Mutating a minibinder against a NUDIX hydrolase

A tyrosine on a strand of the target, a NUDIX hydrolase from Actinomycetota, marks this site, offering both a backbone to pair with and an aromatic ring to lean against. An 85-residue minibinder meets it with its fourth strand and second helix.

Target sequence: MVAVAGVDGRRGGWVVATVDITSSPRLESLEYVAPLRPALAADLAIIAIDMPIGLSDDAPRTCDMAARKLLQPHGSRVFPAPPRAALAHANDYAAACEAALSVSGKSLSKQTWNLLGAIAEVDALADDPRLVECHPEMAFALMNGHPLDEKKKTPAGRDVRLELLRRWLPDLADPAYGDDGLDALACAWSAARIVTGEAMTLPHGEVPRDAVGRPMRICA

Starting binder sequence: MSKKDRRFELEVRLLKANPELDKEFFDFFKEQAEKSGGKSEAARFDPDDGSVTVVVNQKAAEVIVDFVIERAKDHPLIAKVRQLN

Backbone model:
Amino acid sequence: MVAVAGVDGRRGGWVVATVDITSSPRLESLEYVAPLRPALAADLAIIAIDMPIGLSDDAPRTCDMAARKLLQPHGSRVFPAPPRAALAHANDYAAACEAALSVSGKSLSKQTWNLLGAIAEVDALADDPRLVECHPEMAFALMNGHPLDEKKKTPAGRDVRLELLRRWLPDLADPAYGDDGLDALACAWSAARIVTGEAMTLPHGEVPRDAVGRPMRICA
Amino acid sequence: MSKKDRRFELEVRLLKANPELDKEFFDFFKEQAEKSGGKSEAARFDPDDGSVTVVVNQKAAEVIVDFVIERAKDHPLIAKVRQLN
Repeated sequence: MVAVAGVDGRRGGWVVATVDITSSPRLESLEYVAPLRPALAADLAIIAIDMPIGLSDDAPRTCDMAARKLLQPHGSRVFPAPPRAALAHANDYAAACEAALSVSGKSLSKQTWNLLGAIAEVDALADDPRLVECHPEMAFALMNGHPLDEKKKTPAGRDVRLELLRRWLPDLADPAYGDDGLDALACAWSAARIVTGEAMTLPHGEVPRDAVGRPMRICA
Repeated sequence: MSKKDRRFELEVRLLKANPELDKEFFDFFKEQAEKSGGKSEAARFDPDDGSVTVVVNQKAAEVIVDFVIERAKDHPLIAKVRQLN
């Protein structure tokens, strides 16, 4: 049996989609968990997660810039990962901004700062070689053939994403957890493509590594 | 089938035993089952695995998910939501 997982963040925890891909793909579960580690079952082949893995000391990650370029005109759907120095300051926005500014010359957005806790949780787990960074909007763009114009928080945006996922999982019900459930499923689709060797990796060519040796890449 | 007719099974399990919180989940799920109307199923507690389970309509399921997520901040848990129809 070959099973994969897709993971997306949700209010202090995570939505985890588990899909059996041994033959025709079949959704096994869609769960909310807090914390993440108990959901990383030993028999999962790949766990694709919508969270940065590998953090630069100073410069923006090239995978983030490549993903923004791929998703034009909707590049703003990619929020560049913070520098590693910011992780210590998840509870103090001003301190996080000061740390980022001192190492990279750029402050942090509130949106990136709000993710520092989740990023730190994944950073603590990132020695697991099955964890691979993905981006749901990149996955949907690949399913569709180009980036979707419909925003995921609108009814039309949810409908088109659900229809794309139903090409992979024909019996897929309207998922729990709203757009976070759709995003977790898109990550699971990316995990399946990694298993079969079909995934796109950004940046193209050589993949930079962070100071602890982790590749900084986004796969779908 | 309309969204009003959809039935959802919710199951919550704490990763660390907490009988008081289990009772709080049970009581809240029971309340939501009563509000969900005649197509709900009663809240259940499974003493073997510590899970609390209920079947409710979509509106009640959304309320239960919010209730559970608020407690996940301080109490590690797993929650499953499954559409039945």

Every structure and every change in binding described here is computed rather than measured. Each variant is made from, and compared with, the baseline, meaning the best design so far.

1. Q: What do A72L in the binder's second helix and L77D and K80L in its fourth strand do together?

A: The predicted effect is negative, and the starting design stays the baseline. There, binder A72 and L77 rest against target Y32, L77 pairs its backbone with target A34, and K80 forms a salt bridge with target E31. The variant cannot be placed reliably, so its contacts are unknown. Crowding the ring, putting a charge beside it or removing the salt bridge could each contribute.

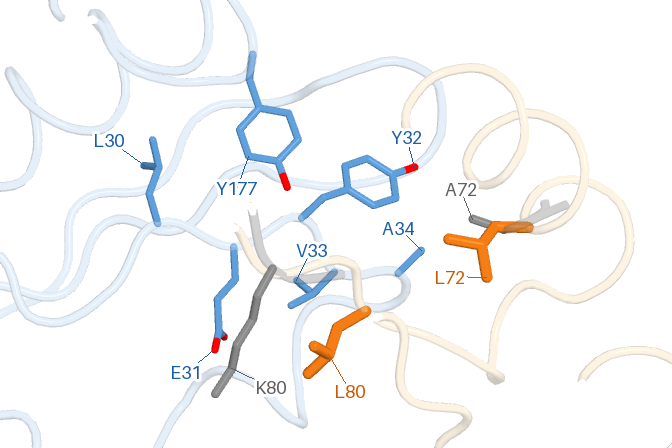
Binder K80L and A72L, overlaid on the baseline pose near target E31 and Y32, with old side chains gray, new ones orange and target residues blue. Here and below, any dashes link polar atoms that lie close in one sampled model; the text counts only contacts that most of the models share.

2. Q: How does P76A, in the binder loop before the fourth strand, fare?

A: It is predicted to be tolerated, with no real change, and is not kept. The proline lies against target P35, whereas alanine only grazes target A34 and P35. This suggests that the contact between the two prolines is worth little.

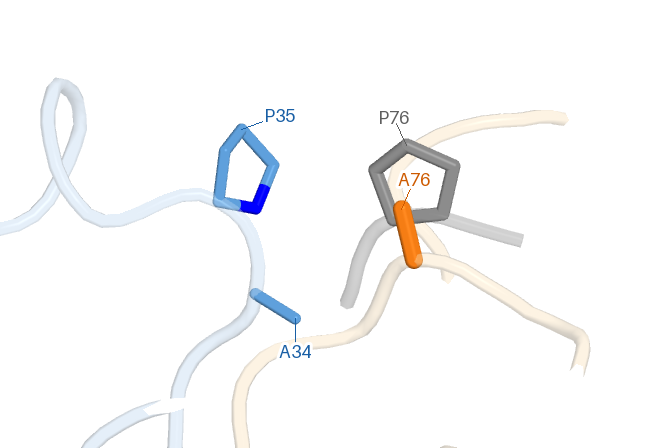
Binder P76A beside target A34 and P35.

3. Q: What happens when V81E puts an acid on the binder's fourth strand?

A: Predicted affinity increases greatly, and this variant becomes the baseline. Valine sits against target A176 and Y177. Glutamate still touches A176, hydrogen bonds to its backbone, and adds both packing and backbone pairing with target L30. Binder R6 and Q58 also gain hydrogen bonds to the target backbone at D171 and D174, respectively, while binder P76 eases off target P35. The longer, polar residue probably helps fasten the binder to the target's strand and neighboring loop at once.

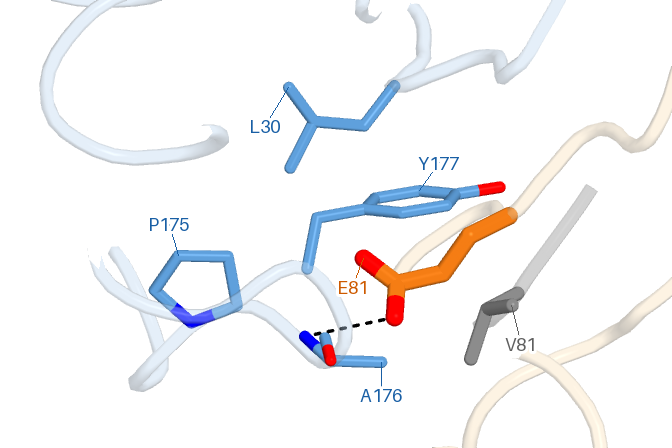
Binder V81E among target L30, A176 and Y177.

4. Q: What follows from I69T in the binder's second helix?

A: The variant is a better predicted binder and takes over as the baseline. Isoleucine contacts target R10, Y32 and Y177. Threonine contacts target R10, R11 and Y32 and hydrogen bonds to R10, while binder V65 gains a contact with target A176. A smaller side chain with a hydroxyl may suit this arginine-lined edge and let the helix settle.

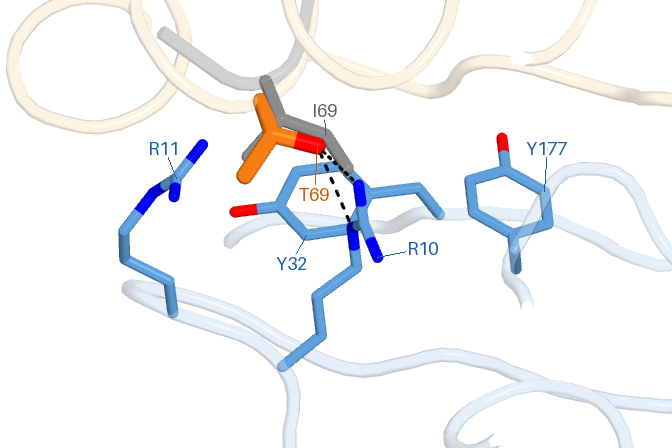
Binder I69T with target R10, R11, Y32 and Y177.

5. Q: What is the effect of A79L on the binder's fourth strand?

A: Predicted affinity is about the same, so the baseline keeps alanine. Both residues hydrogen bond to target Y32 and Y177 through their backbone, which needs no particular side chain. Binder T69 loses its hold on target R10, and E81 its packing against target A176, so these contacts seem either dispensable or compensated for.

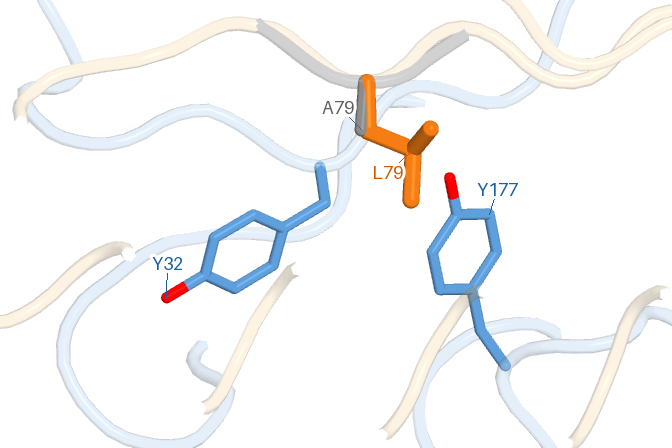
Binder A79L near target Y32 and Y177.

6. Q: How does the binder's fourth strand respond to I78V, K80A and E81Q?

A: The combination is computed to be strongly unfavorable and is dropped. Valine at 78 preserves the contact with target V33, but alanine at 80 gives up target S29 and the salt bridge to target E31. Glutamine at 81 retains only its backbone pairing with target L30, and the second helix loses contacts with target R10 and A176. Removing either charge could matter, and this variant cannot separate them.

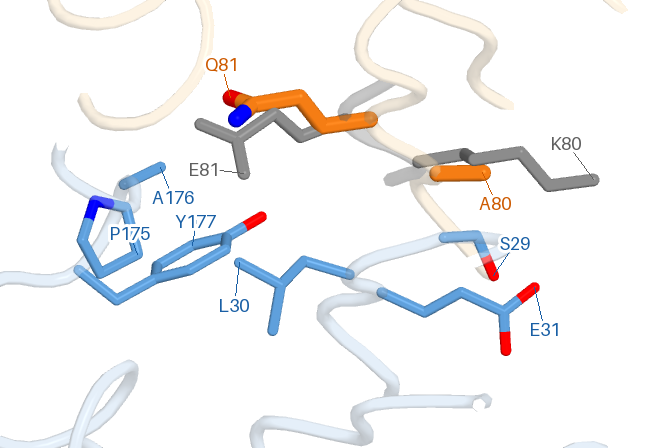
Binder E81Q and K80A with target S29, L30, E31 and A176.

7. Q: What does P76I do in the binder loop?

A: It gives a much poorer predicted binder, and proline stays. Both side chains merely brush target A34 and P35, and the only contact lost is between binder E81 and target L30, which hardly explains so large an effect. Since alanine is tolerated here, the bulky, branched isoleucine may fit the loop's shape badly.

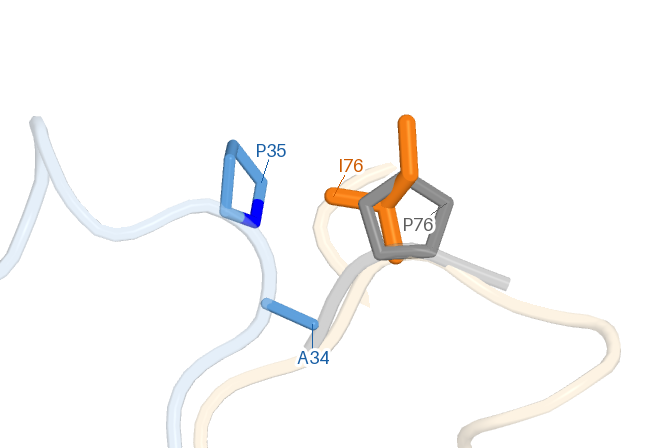
Binder P76I beside target A34 and P35.

8. Q: Where does R82V, on the binder's fourth strand, lead?

A: Predicted affinity decreases sharply, leaving the baseline as it is. Arginine and valine alike make only glancing contact with target E28 and S29. Elsewhere, binder T69 and E81 lose packing against target R10 and A176, but A79L shares those losses without harm. The contacts leave the result unexplained, although a longer-range attraction between arginine and the acidic E28 is possible.

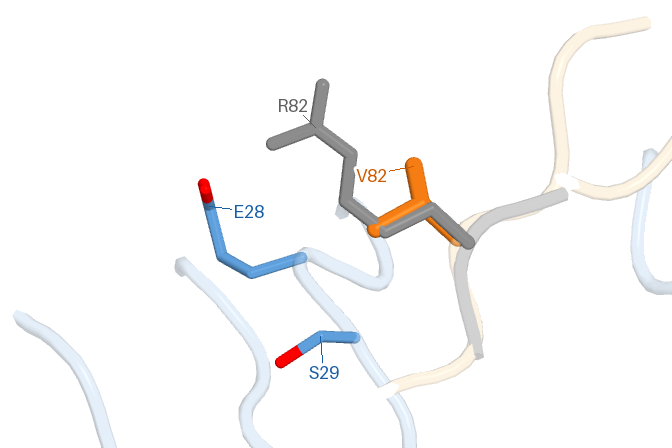
Binder R82V near target E28 and S29.

9. Q: What comes of combining F28E in the binder's first helix, T69K in its second and P76L in the loop?

A: The set is predicted to be very damaging and is discarded. Binder position 28 has no stable target contact either way, and leucine at 76 reaches target P35. Lysine at 69 gains a salt bridge with target D180 but brings a positive charge close to target R10, which loses its salt bridge with binder D66. Binder L77 also leaves target Y32, and E81 loses its hydrogen bond to target A176. Repulsion is a plausible cause, though no mutation is isolated.

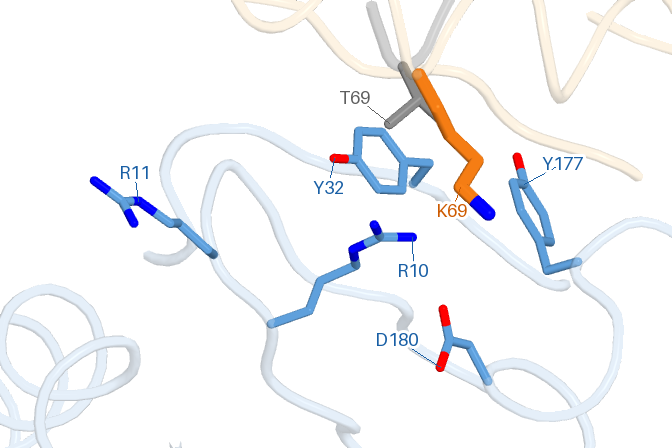
Binder T69K with target R10, Y32 and D180.

10. Q: What does the binder mutation E81Q do by itself?

A: Its predicted effect is strongly negative, so glutamate remains. Glutamine keeps the backbone pairing with target L30 but loses the hydrogen bond to target A176 and the packing against target L30, A176 and Y177. Binder V65 and T69 shed contacts too. The two side chains are nearly the same size, which points to the carboxylate, a stronger hydrogen bond acceptor than an amide. This mutation alone could account for variant 6.

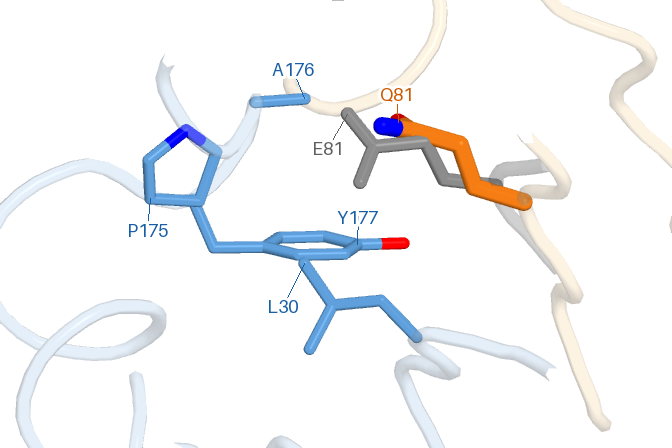
Binder E81Q among target L30, A176 and Y177.

11. Q: How does the binder fare with R6Y in a loop, Q58L in the second helix and A79L in the fourth strand?

A: The trio is computed to be favorable, and all three enter the baseline. Tyrosine at 6 stays against target A173 and removes a positive charge near target R166, at the cost of a hydrogen bond to target D171. Leucine at 58 trades a hydrogen bond to target D174 for added packing against target A176, and leucine at 79 now touches the target's Y177 through packing as well. Binder T69 and E81 lose the same contacts as in variant 5. Because A79L alone is neutral, the gain probably needs at least one of the others, through reduced repulsion or more nonpolar contact.

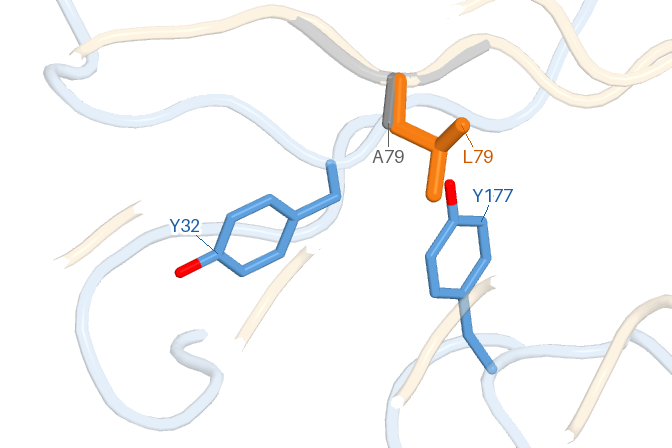
Binder A79L with target Y32 and Y177.

12. Q: What about the binder loop mutations Y6I and L15E, together with A72Q in the second helix?

A: This is a poorer predicted binder, and it is set aside. Isoleucine at 6 still meets target A173, but binder F8 no longer does. Position 15 remains at the fringe, near target P35. Glutamine at 72 keeps target Y32 and adds target G12 and A34, including a hydrogen bond to the G12 backbone. Extra contacts thus guarantee no gain, and which mutation carries the cost is unclear.

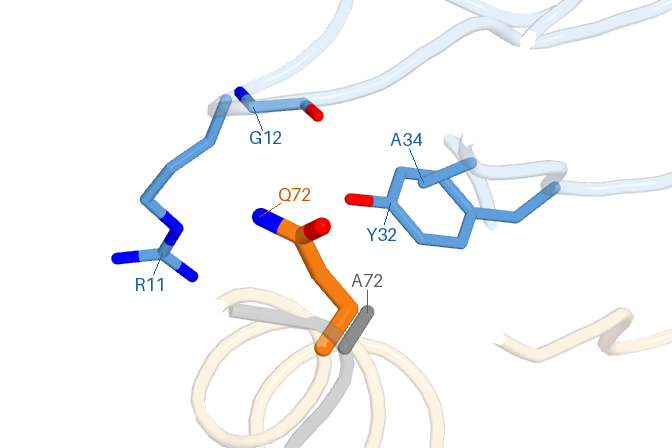
Binder A72Q near target G12, Y32 and A34.

13. Q: What results from L15Y and P76S in the binder's loops, plus L79E in its fourth strand?

A: Predicted affinity decreases steeply, and the baseline stands. Binder L15 and P76 only skim the target around A34 and P35, whereas L79 pairs with target Y32 and lies against target Y177. No dependable arrangement emerges for the variant. Burying an acid beside two tyrosines is a likely problem, though the loop mutations may contribute.

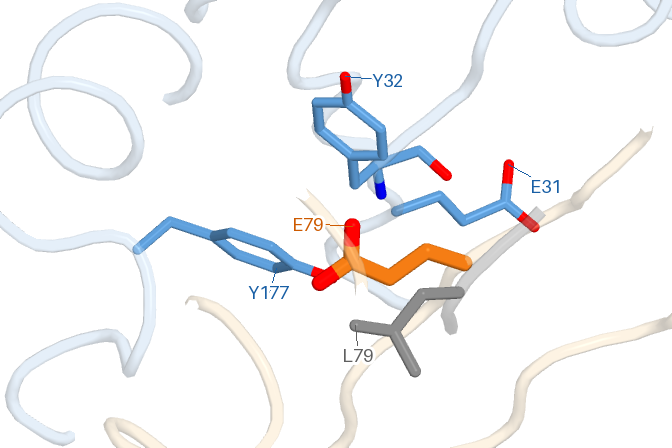
Binder L79E, overlaid on the baseline pose, with target E31, Y32 and Y177.

14. Q: How does Q83D, further along the binder's fourth strand, turn out?

A: It is computed to be unfavorable, so glutamine is retained. Glutamine hydrogen bonds to the target backbone at D171 and A173, while aspartate only touches A173. Binder I78, L79 and K80 each lose some packing, although Y6 and P76 gain some. Aspartate is shorter and cannot donate hydrogen bonds to backbone carbonyls, which may be why it suits this acidic loop less well.

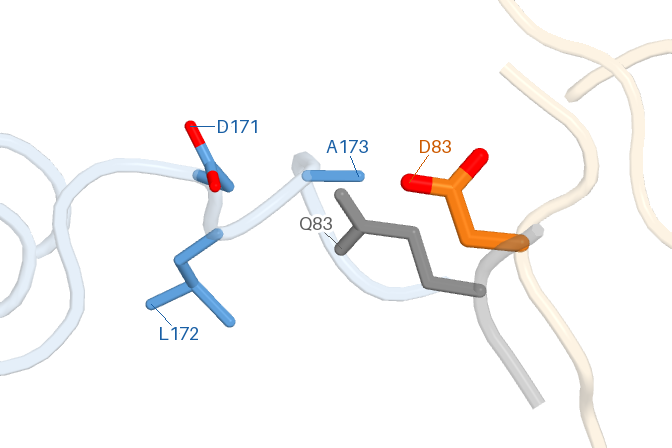
Binder Q83D beside target D171, L172 and A173.

15. Q: What happens when L79R places a positive charge on the binder's fourth strand?

A: The mutation is predicted to be severely damaging and is not adopted. Leucine makes backbone hydrogen bonds with target Y32 and Y177 and nestles against the latter, but with arginine the binder's placement becomes uncertain. Alanine and leucine both fit here, while both variants carrying a charge do badly, so the position appears to need a nonpolar side chain.

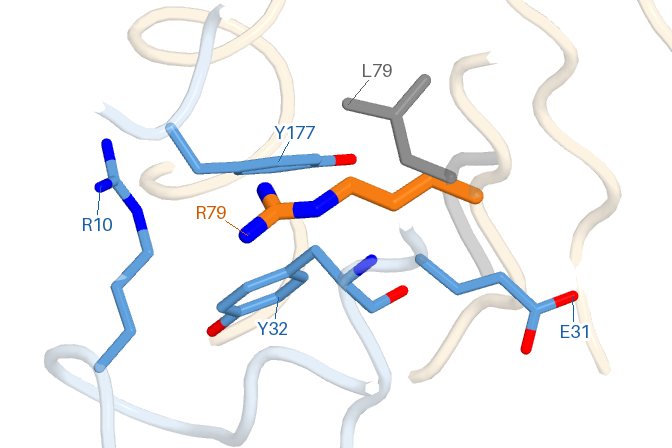
Binder L79R, overlaid on the baseline pose, with target R10, Y32 and Y177.

16. Q: What does the charge reversal E62K do in the binder's second helix?

A: The predicted effect is neutral, and the baseline keeps glutamate. Either side chain rests against target A176, suggesting that the contact relies on the carbon stem they share more than on charge.

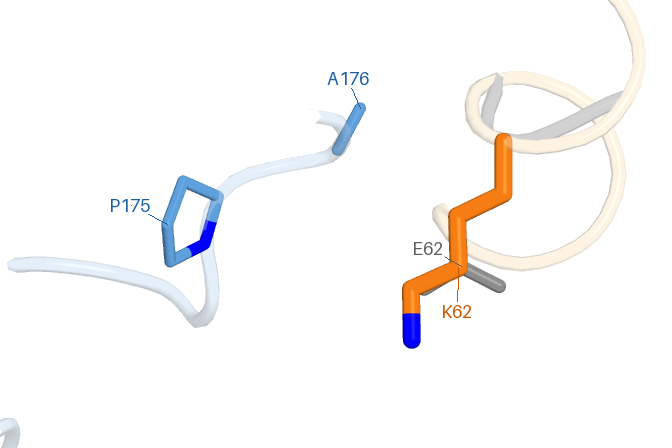
Binder E62K near target P175 and A176.

17. Q: How does L58V, in the same binder helix, compare?

A: Predicted affinity decreases, so leucine stays. It reaches target D174 and A176, whereas valine scarcely meets D174. Both are nonpolar, so the shorter reach is the likely explanation, perhaps along with valine's lower preference for helices.

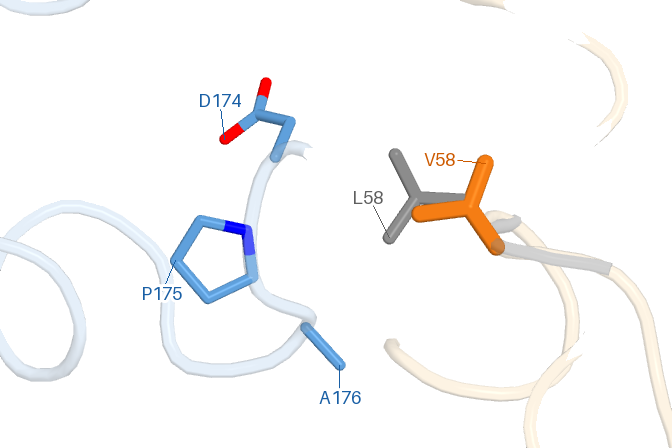
Binder L58V with target D174, P175 and A176.

18. Q: What is the outcome of D49S in a binder loop?

A: The change is predicted to be tolerated, with no clear gain or loss, and is not carried forward. Neither residue makes lasting contact with the target, which is consistent with that result.

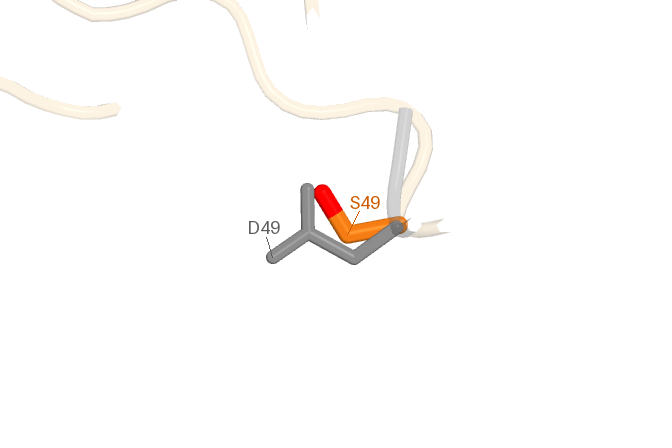
Binder D49S, with no target residue close enough to be drawn.

The best design overall is variant 11, a far better predicted binder than the start, with a confidently modelled interface. It carries R6Y, Q58L, I69T, A79L and V81E.

Final binder sequence: MSKKDYRFELEVRLLKANPELDKEFFDFFKEQAEKSGGKSEAARFDPDDGSVTVVVNLKAAEVIVDFVTERAKDHPLILKERQLN

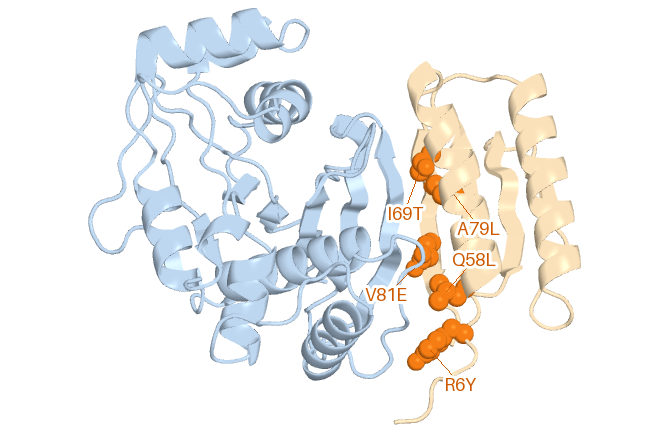
The whole final complex, with the target pale blue, the binder pale orange and side chains that differ from the start as orange spheres.

The predictions favor a binder strand that pairs with target A34, Y32 and L30 through positions 77, 79 and 81. The clearest preferences are for glutamate at 81, reaching the backbone of target A176, and a nonpolar residue at 79, beside target Y177. They also favor glutamine over aspartate at 83 and, for less evident reasons, arginine over valine at 82.

Around that strand, they favor threonine at binder position 69 against target Y32, and leucine's reach at 58 toward target D174 and A176. Binder Y6, A72, L77 and K80 belong to the favored interface, though they are tested only in combinations, while positions 49 and 62 accept the substitutions tried. The things to avoid in the binder are a charge at 79, loss of the carboxylate at 81, isoleucine at 76 and, more tentatively, positive charges next to target R10 or R166.